Biochemist: The target is a GntR family transcriptional regulator from Micromonospora: MPTPHYGQPRYRFIASDLRERIESGAIPPGSLLPTESALTAEYRTSRGTVRQAIAALRDDGLVATEHGRGTVAQMRSIDNPLPEGLEIETRQRTVAASTELARLFGVDVDTPLLERETIARRHEAVESVTRIYHLPTQVV

The starting design is a minibinder: QLYLELAPEQRRAARGASPDQRRARRIALIELREFVREVPVPPGAEFYVAIYRPGKPPLRFSFTARRPR

Where do they meet?

Structural biologist: The binder's second strand pairs with the target's strand from Glu127 to Tyr133, while its second helix lies against the target's Glu100, Leu101 and Leu104. All structures and binding outcomes here are computed, not measured.

Biochemist: Does F35Q/A50Q/P54N make the binder stick better?

Structural biologist: No, predicted binding is worse, so the starting design stays. On helix 2, Gln35 trades hydrophobic contact with the target's Ile119 and Val129 for a hydrogen bond to its Arg131. Gln50 keeps the strand pairing but loses the target's Phe13, and Asn54, in a loop, only grazes the target. The pose shifts, and no substitution can be blamed alone.

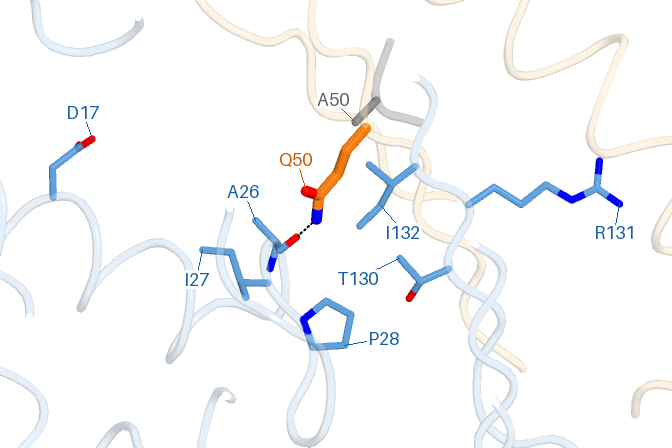
A50Q near the target's Thr130, Arg131 and Ile132, with the old side chain gray, the new one orange and the target blue. Only one of the repeated predictions is pictured each time, with dashes for its possible hydrogen bonds; only those that persist from model to model count as bonds in the text.

Biochemist: Briefly: Y48D and binding?

Structural biologist: Improves it in the prediction, making this the best design so far. On the pairing strand, Tyr48 lay against the target's Pro9, Arg10, Phe13 and Thr130. Asp48 keeps the backbone hydrogen bonds and forms a salt bridge with Arg10, as the binder's Glu46 now does too. Charge complementarity probably outweighs the lost ring.

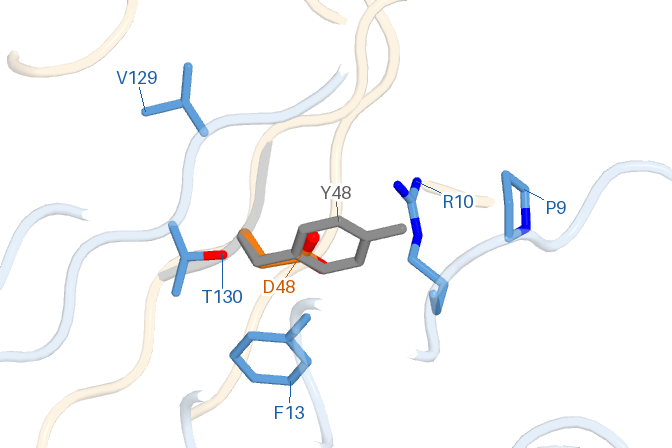
Y48D beside the target's Pro9, Arg10 and Phe13.

Biochemist: Does I27L/V39I/E46R improve recognition?

Structural biologist: No, modelled recognition is about the same, and the variant is not kept. Leu27 in helix 2 holds the target's Glu100 and Leu101 but loses Leu104, and loop position 39 stays peripheral. Arg46 gives up the salt bridge to the target's Arg10 but keeps the strand pairing, which may matter more.

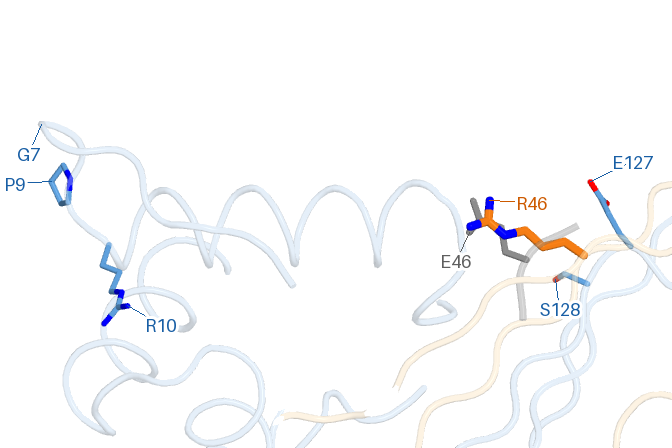
E46R near the target's Pro9, Arg10 and Glu127.

Biochemist: Does Y52E improve affinity?

Structural biologist: No, predicted affinity is steady, so Tyr52 stays. At the end of the pairing strand, Glu52 loses the target's Asp17, Gln138 and Val140, but still touches Ile132 and bonds to the backbone of Tyr133. The ring seems dispensable here.

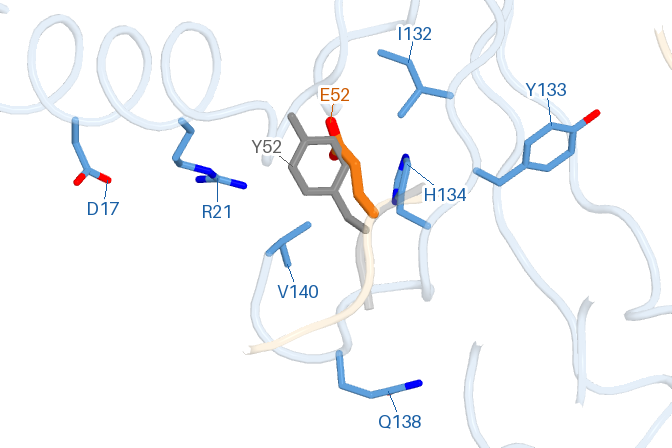
Y52E near the target's Asp17, Ile132 and Val140.

Biochemist: Does I27L/E34R/V39I give a better grip?

Structural biologist: No, computed binding stays roughly where it was, and nothing is carried forward. Leu27 again loses only the target's Leu104, and Ile39 merely brushes its Arg121 and Val126. Helix position 34 has no lasting target contact with either charge.

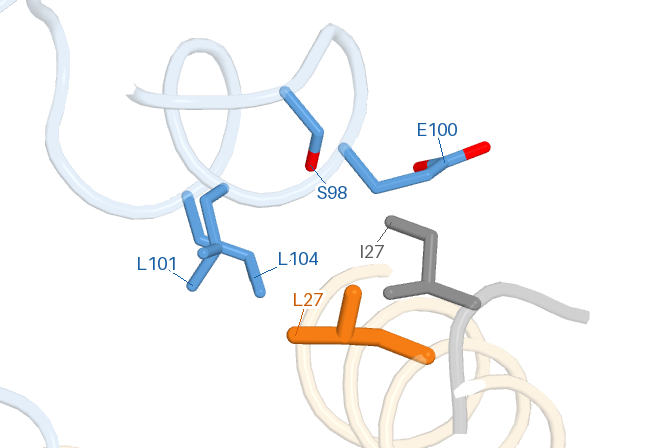
I27L beside the target's Glu100, Leu101 and Leu104.

Biochemist: V41L/D48Y/R60N and binding?

Structural biologist: Impairs it in the model, so the Y48D design stands. Leu41, in a loop, still meets the target's Val126, but Tyr48 forfeits the salt bridge to its Arg10. On strand 3, Asn60 loses the bridges Arg60 made to the target's Asp17 and Glu42. The pose shifts. Lost charge pairs are a plausible cause, though the effects cannot be separated.

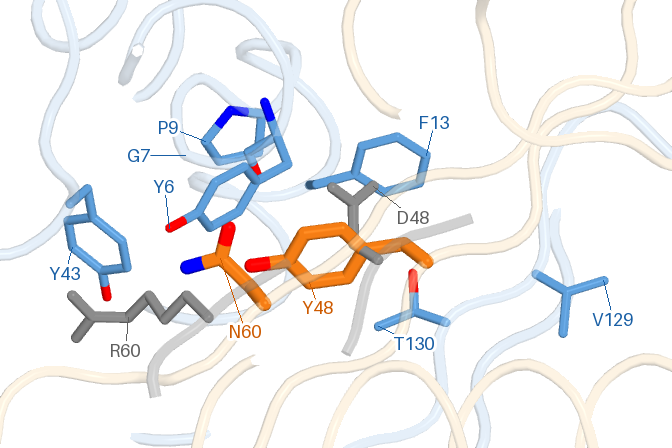
D48Y and R60N with the target's Pro9, Phe13, Tyr43 and Thr130.

Biochemist: Is the target better recognized with F63D?

Structural biologist: No, predicted recognition is far worse, and Phe63 stays. This strand 3 residue made a backbone hydrogen bond to the target's Arg10, whereas Asp63 only skims its Gly7. That hardly explains so large a drop; perhaps the ring supports the binder's own fold.

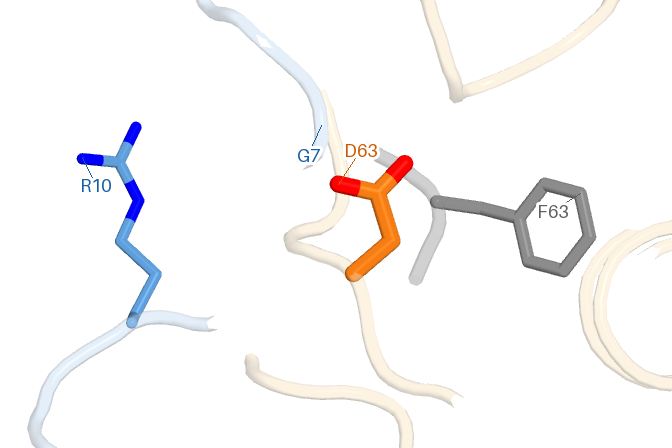
F63D near the target's Gly7 and Arg10.

Biochemist: Does R23V/E31V/E46R raise affinity?

Structural biologist: Yes, predicted affinity improves, and this becomes the best design so far. On helix 2, Arg23 bridged to the target's Glu100 but sat near its Arg103, and Glu31 bridged to the target's Arg131 but sat near its Glu115. The valines remove both attractions and repulsions, with Val23 resting against Glu100 and Leu104. Arg46 keeps its backbone pairing without the bridge to the target's Arg10. Relief of repulsion may help, but no substitution is isolated.

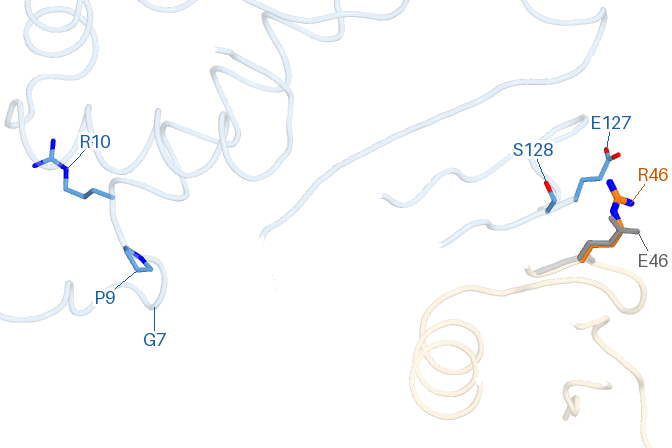
E46R with the target's Arg10, Glu127 and Ser128.

Biochemist: Does D48Y/A50V/Y52E make it hold on better?

Structural biologist: No, modelled binding is worse, so all are discarded. These strand residues keep their pairing and find new target partners: Tyr48 and Val50 reach Pro28, and Glu52 bridges to Arg69. Meanwhile the binder's Ile51 loses the target's Tyr133. The added contacts bring no predicted benefit, and the cause of the drop is unclear.

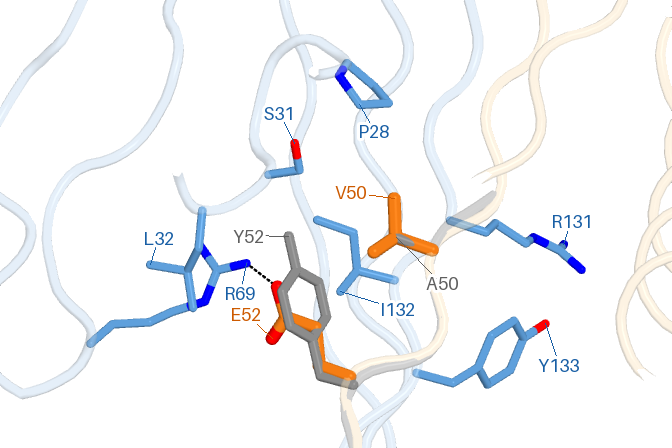
Y52E and A50V with the target's Pro28, Arg69 and Ile132, the old binder overlaid on the new pose.

Biochemist: In brief, what does F47W do to binding?

Structural biologist: Impairs it severely in the prediction, so Phe47 stays. Either ring on the pairing strand touches the target's Val129, although the binder's Arg26 loses its bridge to the target's Glu100. The contacts explain little; tryptophan may simply be too bulky.

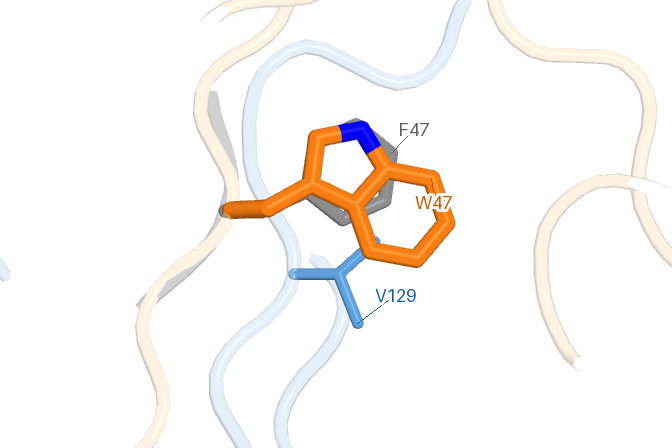
F47W beside the target's Val129, the old binder overlaid on the new pose.

Biochemist: Does R26N confer better recognition?

Structural biologist: No, computed recognition is essentially unaffected, and Arg26 remains. Asn26 gives up the salt bridge from helix 2 to the target's Glu100, suggesting that this pair contributes little.

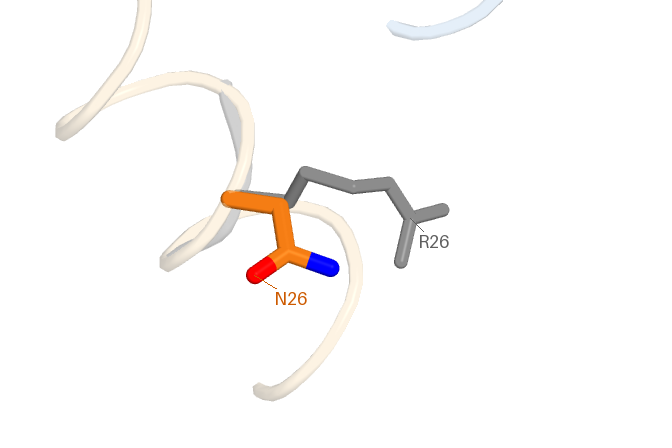
R26N, the old binder overlaid on the new pose, with no target residue close enough to draw.

Biochemist: Is affinity higher with V41A?

Structural biologist: No, predicted affinity drops sharply, so Val41 is retained. Both side chains reach from the loop to the target's Val126, so no lost partner explains it. Alanine may fill that hydrophobic contact less well, or give the loop less support.

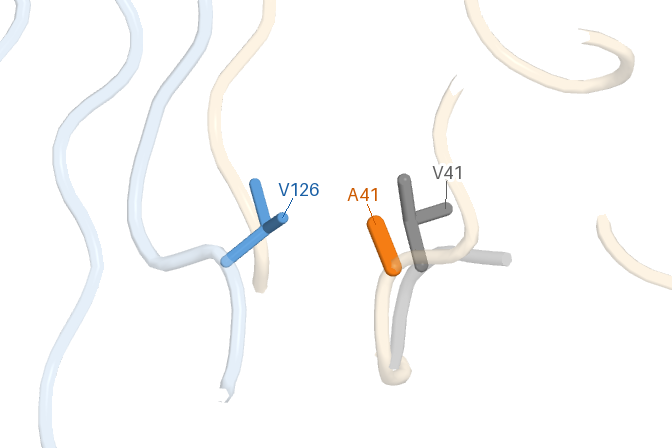
V41A beside the target's Val126, the old binder overlaid on the new pose.

Biochemist: Does A45I help the binder stick?

Structural biologist: No, binding is predicted to be much worse, and Ala45 stays. At the start of the pairing strand, Ile45 makes fuller contact with the target's Val126. But the binder's Pro42 loses that same valine, and its Arg46 loses backbone bonding to the target's Glu127. The branched side chain probably pries this end open.

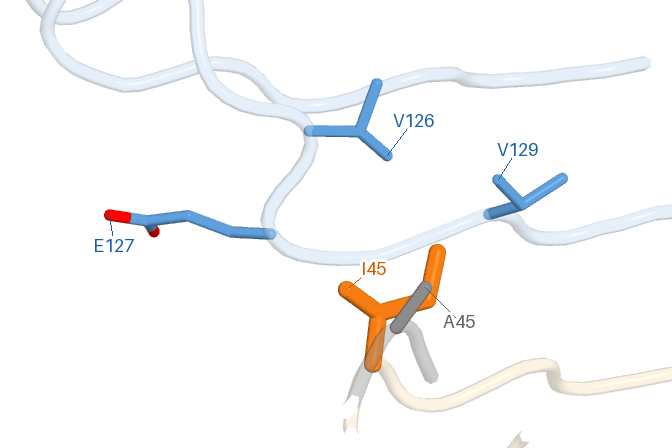
A45I near the target's Val126, Glu127 and Val129, the old binder overlaid on the new pose.

Biochemist: And P54K's effect on binding?

Structural biologist: Essentially none is predicted, so the proline remains. In the loop after the pairing strand, Pro54 rested against the target's Leu135 and Gln138, while Lys54 just brushes Gln138. This edge looks tolerant.

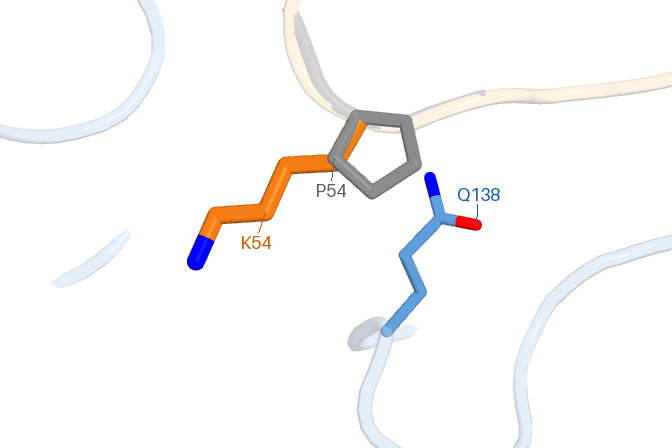
P54K near the target's Gln138, the old binder overlaid on the new pose.

Biochemist: Does R53P sharpen recognition?

Structural biologist: No, modelled recognition hardly changes, and Arg53 stays. Proline loses the hydrogen bond to the backbone of the target's Leu104, and most contact with Leu104 and Phe105. The binder's neighbouring Pro54 now meets Phe105, which may compensate.

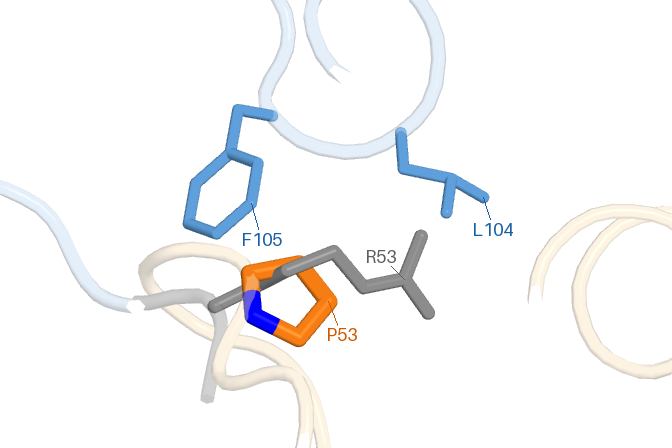
R53P beside the target's Leu104 and Phe105, the old binder overlaid on the new pose.

Biochemist: What about affinity with F35H/A45E/Y52F?

Structural biologist: Predicted affinity falls steeply, and the variant is dropped. The complex cannot be modelled reliably, so the new contacts are unknown. His35 puts polarity where phenylalanine met the target's Ile119 and Val129, Glu45 adds bulk and charge near its Glu127, and Phe52 removes a hydroxyl. The first two are likelier culprits, but that is inference.

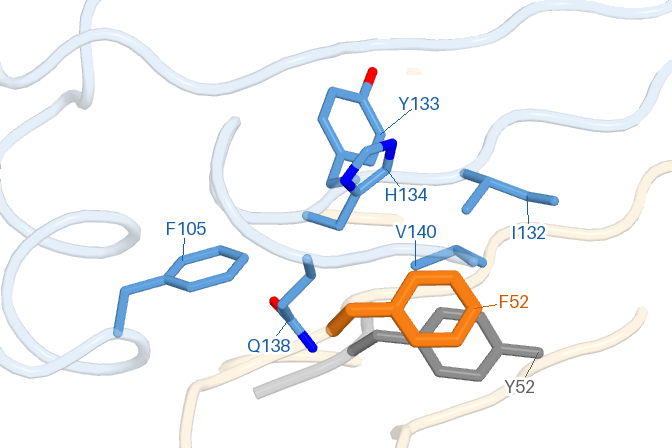
Y52F near the target's Ile132, Tyr133 and Val140, the variant overlaid on the earlier design's pose.

Biochemist: Does I27L alone make the binder stick better?

Structural biologist: No, predicted binding is about level, so Ile27 stays. Both isomers contact the target's Glu100 and Leu101, and either seems to suit this spot.

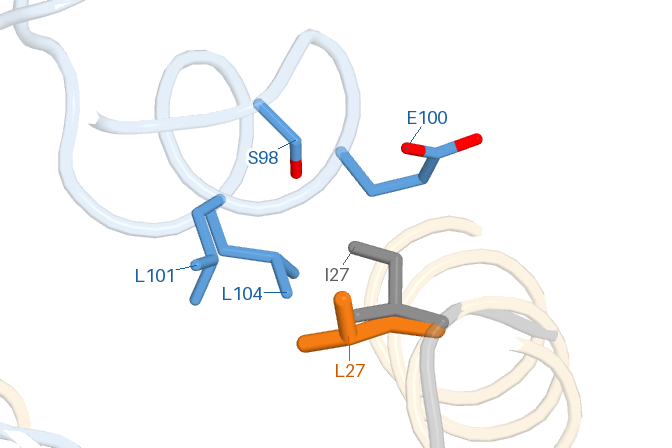
I27L with the target's Glu100, Leu101 and Leu104, the old binder overlaid on the new pose.

Biochemist: Which design is best overall?

Structural biologist: The one carrying R23V/E31V/E46R/Y48D, which has a confidently modelled interface and is predicted to bind far better than the start: QLYLELAPEQRRAARGASPDQRVARRIALIVLREFVREVPVPPGARFDVAIYRPGKPPLRFSFTARRPR

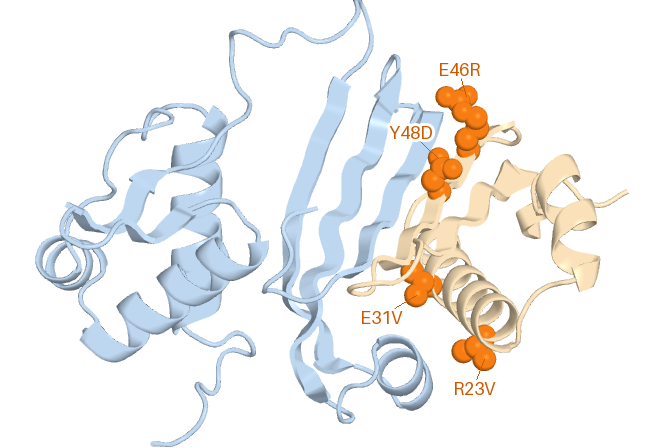
The final complex, target pale blue and binder pale orange, with side chains that differ from the start as orange spheres.

Biochemist: What does this target want from a binder?

Structural biologist: The predictions favor unbroken backbone pairing between binder positions 46 to 52 and the target's Glu127 to Tyr133, flanked by well-fitted hydrophobic side chains. In the binder, that means Phe47 against the target's Val129, Val41 against Val126, Ile51 against Phe105 and Tyr133, and isoleucine or leucine at 27 against Leu101. Position 45 is best kept small. Phe35 is worth keeping too, though it is only replaced in combinations.

Aspartate is favored over tyrosine at binder position 48, although its bridge to the target's Arg10 is absent from the final model. Valines at 23 and 31, where the target presents mixed charges, are favored as a set with Arg46. Positions 26, 52, 53 and 54 each tolerate the single substitution tried. The predictions argue against enlarging Ala45 or Phe47, shrinking Val41, or replacing Phe63 with an acid.